A glutamate on one of the target's helices, right beside a lysine, lay within reach of both chains of the starting antibody Fv. The target was a DNA-binding MarR family transcriptional regulator from Cytophagales, or possibly one domain of it.

Target sequence: MIAEKQRISKYSNCLNFTANALARVMTNISDEEFGRLGLTASHAFVLKEAIENPGIQPKELSGELHLTPSTITRLIEKLELKKLVERKIEGKHTLVYATEKGITMLPDIKKAWDNLMRRYAEILGDESSRKMTDMLYGAVKALGKDA

Starting design: VH: EVQLQQSGAELVKPGASVKLSCTASGFTILLHAMHWVKQRPEQGLEWIGRINPAIGSIKYDPKFQGKATITADTSSNTAYLQLSSLTSEDTAVYYCARLHNLDYWGQGTTLTVSS VL: DIVLTQSQKFMSTSVGDRVSVTCKASQNVNVFLAWYQQKPGQSPKALIYSASDRYSGVPDRFTGSGSGTDFTLTISNVQSEDLAEYFCQQYKSTPTTFGGGTKLEIK

Folding the sequences together gives this model.
């Protein structure tokens, strides 16, 4: 079993508790899938963006991935250390490019992502997974606007 | 220095096809996305599509699906736009530009479709 | 498709003035908005990307602001060479789209 979901917490009716519990469970699953590539899901998202949109900038990554600028910087630094991306400075601005080594990982990243989505669908059901995704992202947009 | 040099003006008849070129210097198109944009005075700027040569990814605006074919030759560092079944609606200036925020533009190629 | 509306098609101003060109997106584009200048007979030149970041070589009198759906290009201390048409672009979603343009005339 992935978690102790058979036990019922007294906090099960709390949105803050349940959202964060779900995030931790999903992170454990994604760490398993992307860990085979030496990446986390967040690193894979950044690399995929740099492959598909060469010259993407940290501010743009921060906006797309809902991560702070400092988090984006740390993700880029780790990918650069692994030689999967490189940064080019043009004036005072940073451009992020995938390397050839980074580009070669794209098929494996897509496969890991497909495997992850399949595992969620097998556990939750296809329709439930889709409805949950829509609700969660709607909430992210609504609650992020108030921040 | 980044530069995008486009091919010269074209005068063609309706029904024909034309292939426009955009040669890059100062960077390799292999590691960059290359875009094509159409401009007509009363219609403004219209994105046609882009190619990402490193991953073989080509995307088109649905309005240009079937009309436009975007290719690239990384050995000559050149992107191409082919337009088929030309009509008067295809008379325009065509630009190439690089990256998703279109940071550098070519000088433009004027295409005139006239019978 | 995300529609970008530049409500002012023409603007007239004088050297030394401050002018603001607006761009409104039909959907949230976050910071994925760029501004271009096109002078008569020339190709577009990039001014601003990521809503507010100037390209190297662009005078600091050009300022981009906004996020989400409402964006502004402000030109302070307008110069005669600023006679041009100004376009916004969203690059959040494919197809990337452009505003209809704002022609700035200098009296």

Every structure and every verdict on binding here came from prediction, and none was measured. Numbering is sequential along each chain, and residues with no heavy-chain or light-chain label belong to the target.

That glutamate was Glu60. It hydrogen-bonded to heavy-chain His100 and light-chain Ser50 and Tyr91, while its neighbour Lys59 formed a salt bridge with light-chain Asp53. The site also took in the loop from Asn53 to Gln57 and the strand residues His93, Leu95 and Tyr97. Each step mutated the best design so far, called the parent.

With heavy-chain N101R and light-chain Y49F, predicted binding improved over the starting design. In CDR-H3, heavy-chain Asn101 had only grazed Gln57, whereas the longer arginine hydrogen-bonded to the Gly55 backbone and lay against Leu95. Losing its hydroxyl cost light-chain framework position 49 its hydrogen bonds to Gln57 and His93, but the ring stayed against His93, and light-chain Asp53 picked up Gln57. Both mutations were carried forward.

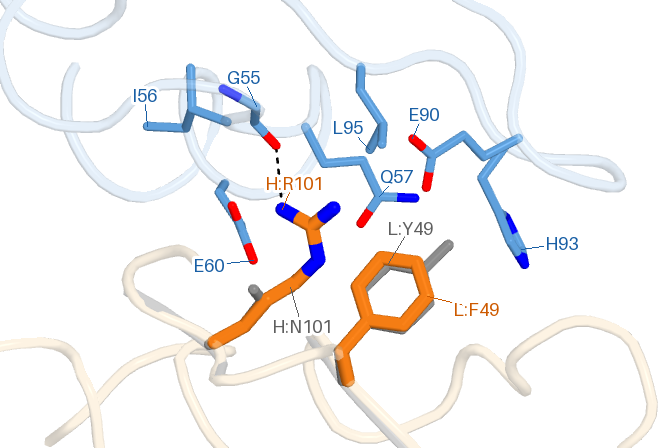
Light-chain Y49F and heavy-chain N101R near Gly55, Gln57, His93 and Leu95, with old side chains gray, new ones orange and target residues blue. Here and below, any dashes link polar atoms that lie close in one sampled model; the text goes by what most predictions agree on, which may be fewer bonds.

Introduced into the parent, heavy-chain H100F and light-chain Y91W produced a large loss in predicted binding. Both original residues had hydrogen-bonded to Glu60, and phenylalanine has no polar group to offer a carboxylate. The variant could not be placed reliably on the target, so its contacts were unknown. The parent stayed.

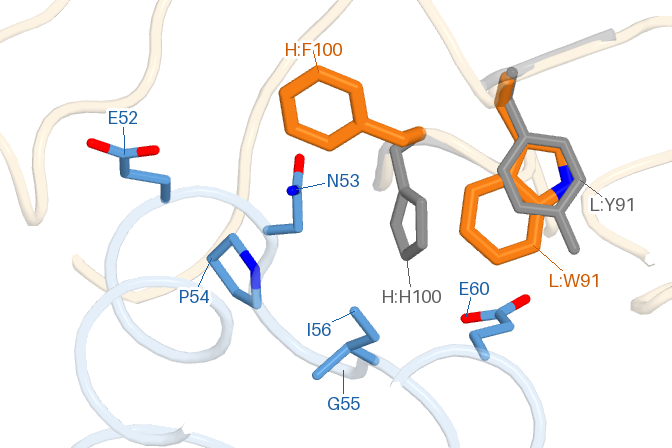
Heavy-chain H100F and light-chain Y91W, laid onto the parent's pose, near Asn53, Ile56 and Glu60.

The variant with heavy-chain L30K and light-chain F49M was expected to bind more strongly than the parent. Where the phenylalanine had rested on His93 alone, methionine reached Gln57 and Leu95 too, perhaps because a flexible chain follows an uneven surface better than a ring. The CDR-H1 lysine brushed Glu100, where leucine had made no lasting contact. Neither could be credited alone, and both were kept.

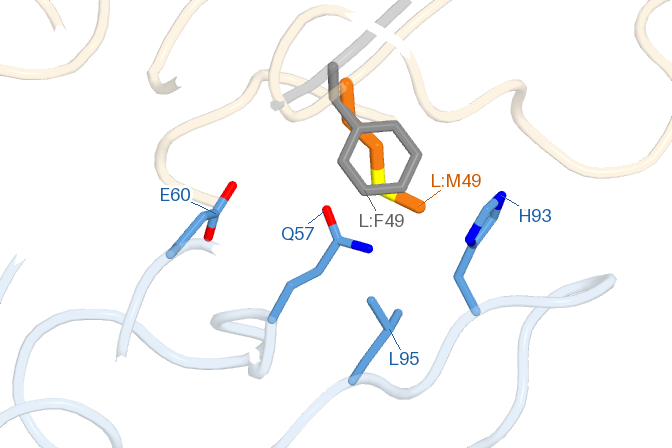
Light-chain F49M beside Gln57, His93 and Leu95.

For heavy-chain H100R and R101F, computed binding deteriorated. The new arginine formed a salt bridge with Glu60 but gave up the histidine's packing against Asn53 and Ile56. Phenylalanine covered Gly55 and Leu95 without the backbone hydrogen bond. The added charge pair apparently did not repay these losses, and the pair was dropped.

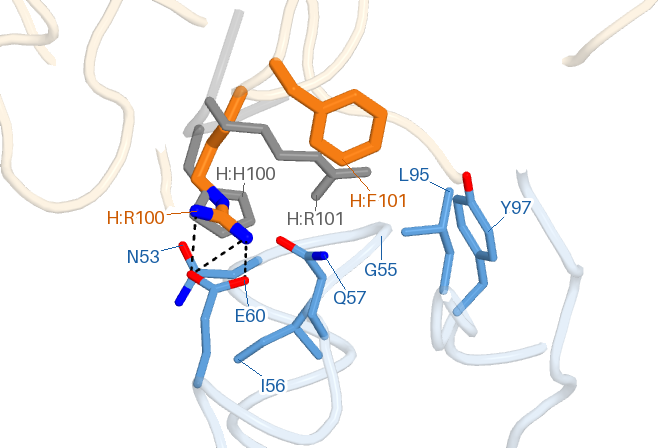
Heavy-chain H100R and R101F among Asn53, Gly55, Ile56, Glu60 and Leu95.

Heavy-chain R101A with light-chain D53M brought a steep fall in predicted binding and was discarded. Alanine was too short to reach Gly55 or Leu95. In CDR-L2, methionine still touched His93, but being uncharged and nonpolar it replaced neither the salt bridge to Lys59 nor the hydrogen bond to Gln57.

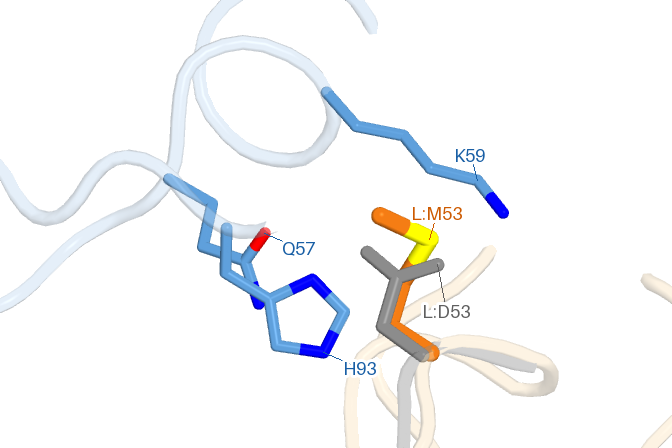
Light-chain D53M beside Gln57, Lys59 and His93.

The light-chain F32Y and S50T variant was predicted to bind more weakly than the parent, which was retained. In CDR-L1, the tyrosine kept the ring's packing on Glu60 and added hydrogen bonding to the helix. Threonine, however, lost the serine's bonds to Glu60 and the Lys59 backbone, and light-chain Tyr91 also lost its bond to Glu60. Even an extra methyl group may have crowded this polar network.

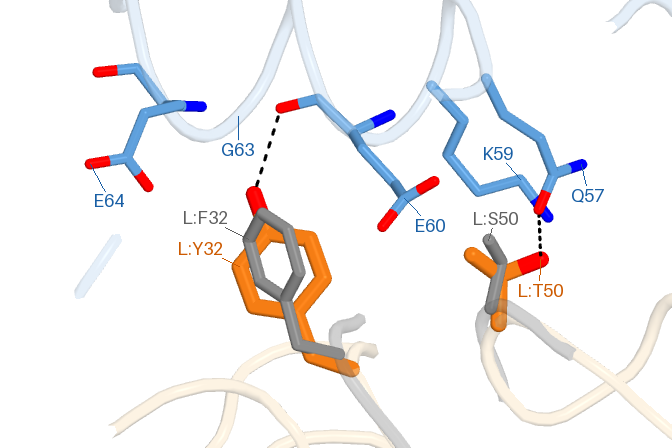
Light-chain S50T and F32Y near Gln57, Lys59, Glu60 and Glu64.

After light-chain D53N and Y91Q, modelled binding declined, so neither was kept. Asparagine preserved the contacts with Gln57 and His93 but lacked the charge to pair with Lys59. In CDR-L3, glutamine hardly reached Glu60, which the tyrosine had both packed against and hydrogen-bonded. Light-chain Ser50 lost its bond to Glu60 as well.

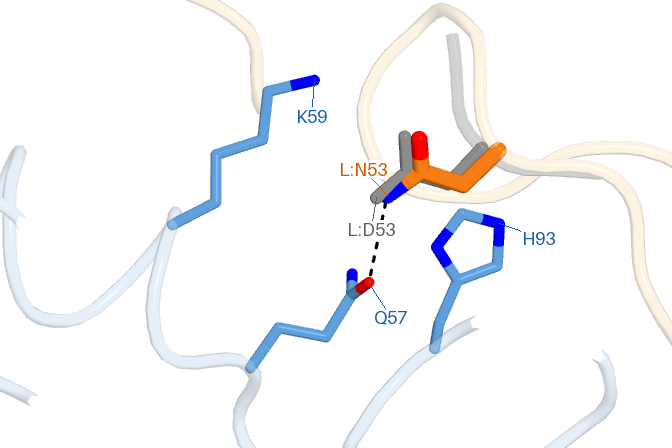
Light-chain D53N near Gln57, Lys59 and His93.

Heavy-chain R101G, combined with light-chain D53N, lowered predicted binding and was set aside. Glycine left Gly55 and Leu95 untouched, and asparagine again held Gln57 without the Lys59 salt bridge. The loss was milder than with heavy-chain R101A and light-chain D53M, hinting that a polar residue facing Gln57 retained some value.

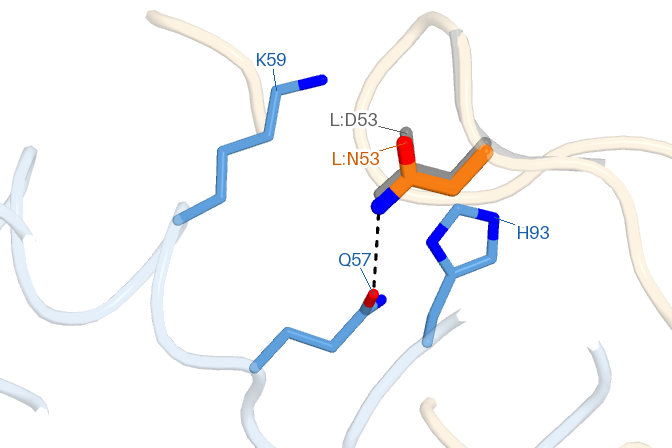
Light-chain D53N with Gln57, Lys59 and His93.

The heavy-chain A33G and H100N variant was expected to bind better than the parent. Alanine had only skimmed Pro54, and glycine made no stable contact. Asparagine let go of Ile56 and Glu60, stayed against Asn53, and hydrogen-bonded to both Asn53 and the Glu52 backbone. A compact amide, able to donate and accept hydrogen bonds, plausibly suited this loop, though the glycine may have contributed. This became the parent.

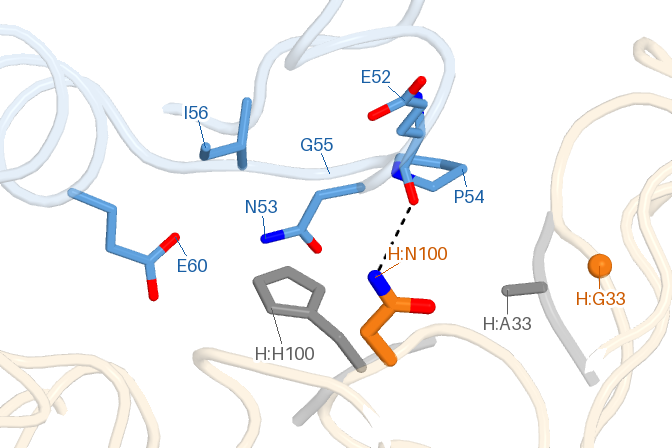
Heavy-chain H100N and A33G near Glu52, Asn53, Pro54 and Glu60.

With heavy-chain L31I and light-chain S50Q, predicted binding deteriorated sharply, and the parent stood. Isoleucine, like leucine, made only glancing contacts around Pro54, Glu100 and Ile103. Glutamine still leaned on Lys59 but lost all the serine's hydrogen bonds, to Gln57, Lys59 and Glu60. It was probably too long for a spot so close to the helix.

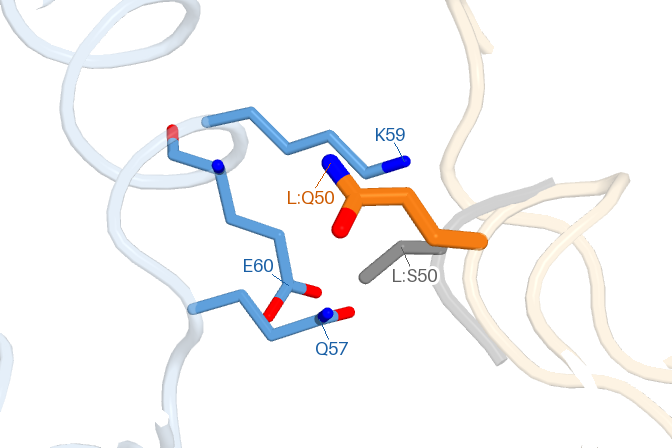
Light-chain S50Q beside Gln57, Lys59 and Glu60.

Placed in the parent, light-chain S50P and D53P caused a large loss in computed binding and were rejected. The prolines still packed against Gln57, Lys59, Glu60 and His93, but the hydrogen bonds and salt bridge at both positions vanished. Proline has no polar side chain or backbone NH, and it may also have strained CDR-L2.

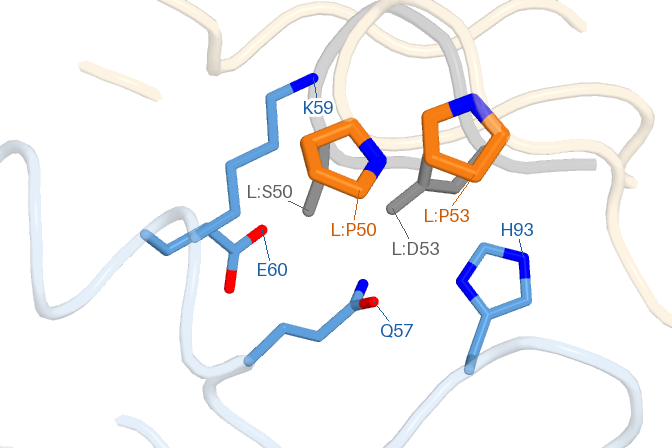
Light-chain S50P and D53P against Gln57, Lys59, Glu60 and His93.

The variant carrying heavy-chain R101Y and light-chain M49Y was predicted to bind far more weakly, and was not kept. The heavy-chain tyrosine held the Gly55 backbone bond but left Leu95, while the light-chain tyrosine touched the same residues as methionine. Heavy-chain Asn100 lost its Glu52 bond and its packing on Asn53. These changes did not fully explain so large a drop.

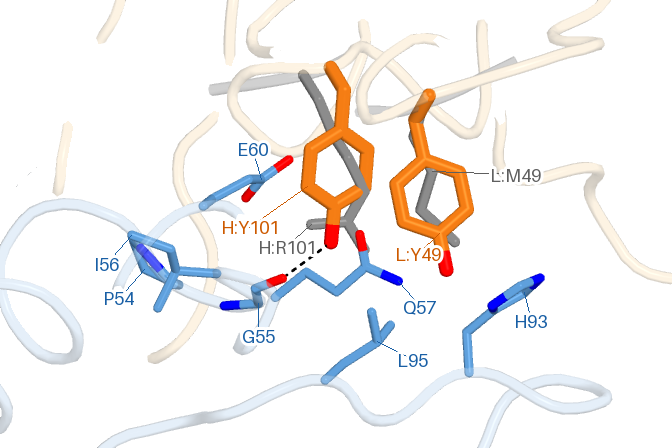
Light-chain M49Y and heavy-chain R101Y near Gly55, Gln57, His93 and Leu95.

For heavy-chain R101S and light-chain F32M, predicted binding remained about the same, so the parent was not replaced. Serine lost Gly55 and Leu95, and methionine kept Glu60 but not the ring's contacts with Ile56 and Glu64. Heavy-chain Asn100 also loosened as in the previous step. The contacts did not explain this tolerance, which cautioned against calling either original residue essential.

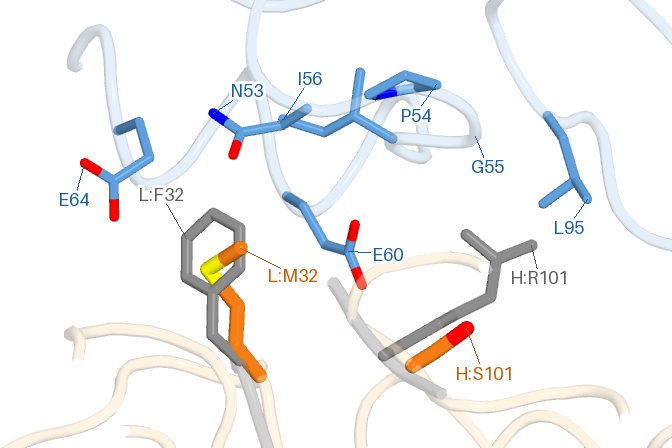
Light-chain F32M and heavy-chain R101S near Gly55, Ile56, Glu60, Glu64 and Leu95.

Heavy-chain L99R and N100P reduced modelled binding and were dropped. The arginine took over the asparagine's hydrogen bonds to Glu52 and Asn53 but abandoned the leucine's nonpolar contact with Pro54, while proline merely rested on Asn53. Heavy-chain Arg101 traded Leu95 for a salt bridge with Glu60, and heavy-chain Asn52 lost the Ile51 backbone. Recreating the same bonds from another position was apparently not enough.

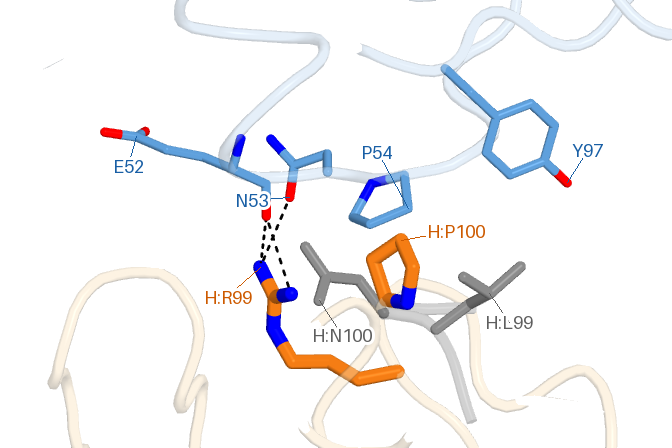
Heavy-chain N100P and L99R near Glu52, Asn53 and Pro54.

The light-chain D53E and Y91E variant was expected to bind much more weakly than the parent, which remained. At light-chain position 53, glutamate kept the aspartate's contacts and added a hydrogen bond to His93. At light-chain position 91, it lost Glu60 altogether, and heavy-chain Asn100 shifted away from Glu52 and Asn53. Repulsion between neighbouring carboxylates was a likely cause, although it was not tested alone.

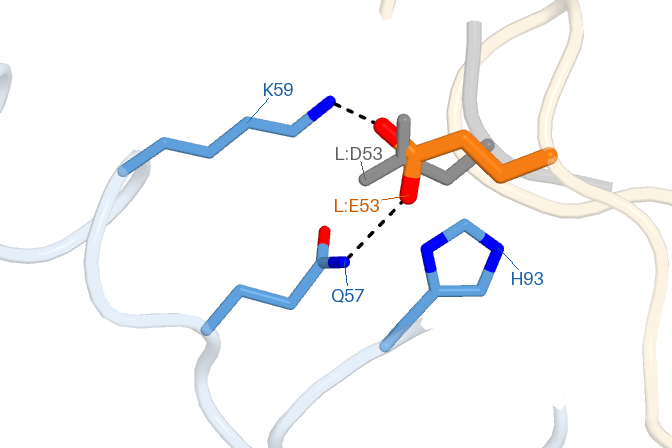
Light-chain D53E beside Gln57, Lys59 and His93.

With heavy-chain R98S and L99Y, predicted binding fell steeply, and the parent was kept. Serine lost the arginine's faint contact with Tyr97, and tyrosine only grazed Pro54 and Tyr97, where leucine had sat against Pro54. Heavy-chain Asn100 lost its hydrogen bonds and heavy-chain Arg101 left Leu95, suggesting that CDR-H3 as a whole had been unseated.

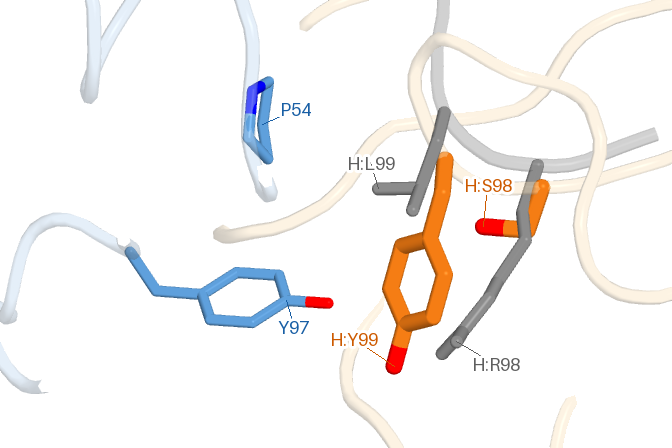
Heavy-chain L99Y and R98S near Pro54 and Tyr97.

The best design overall carried heavy-chain L30K, A33G, H100N and N101R with light-chain Y49M. It was predicted to bind far better than the start, and in its confidently modelled interface heavy-chain Lys30 formed a salt bridge with Glu100.

Final design: VH: EVQLQQSGAELVKPGASVKLSCTASGFTIKLHGMHWVKQRPEQGLEWIGRINPAIGSIKYDPKFQGKATITADTSSNTAYLQLSSLTSEDTAVYYCARLNRLDYWGQGTTLTVSS VL: DIVLTQSQKFMSTSVGDRVSVTCKASQNVNVFLAWYQQKPGQSPKALIMSASDRYSGVPDRFTGSGSGTDFTLTISNVQSEDLAEYFCQQYKSTPTTFGGGTKLEIK

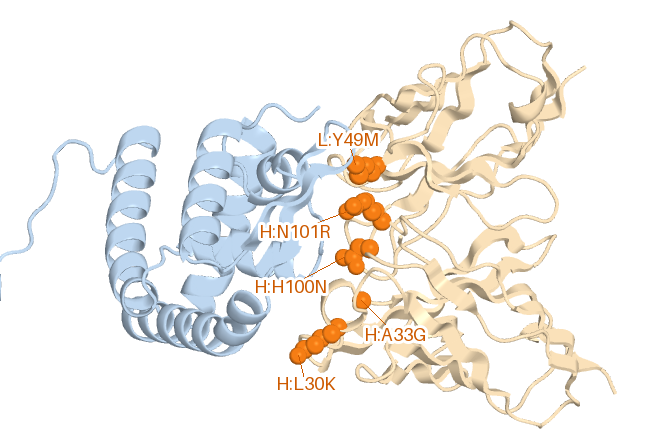
The whole final complex, with the target pale blue, the binder pale orange and side chains that differ from the start as orange spheres.

Because mutations came in pairs, the preferences of single positions remained inferences. Around Gln57, Lys59 and Glu60, the predictions favored a closely fitted polar network from the light chain: a small serine at 50, a negative charge at 53 and tyrosine at 91. Beside it, flexible methionine at light-chain 49 covered Gln57, His93 and Leu95. Along the target's loop they favored leucine at heavy-chain 99 against Pro54 and a compact amide at heavy-chain 100 for Glu52 and Asn53. Arginine at heavy-chain 101 reached Gly55 and Leu95, though a serine variant fared about as well.

The predictions disfavored enlarging light-chain Ser50, removing the charge that faced Lys59, placing an acid against Glu60, and putting prolines into CDR-L2 or CDR-H3. Variants that brought aromatic rings into heavy-chain positions 99 to 101 all lost predicted binding, as did those that gained a salt bridge to Glu60 at the expense of existing packing.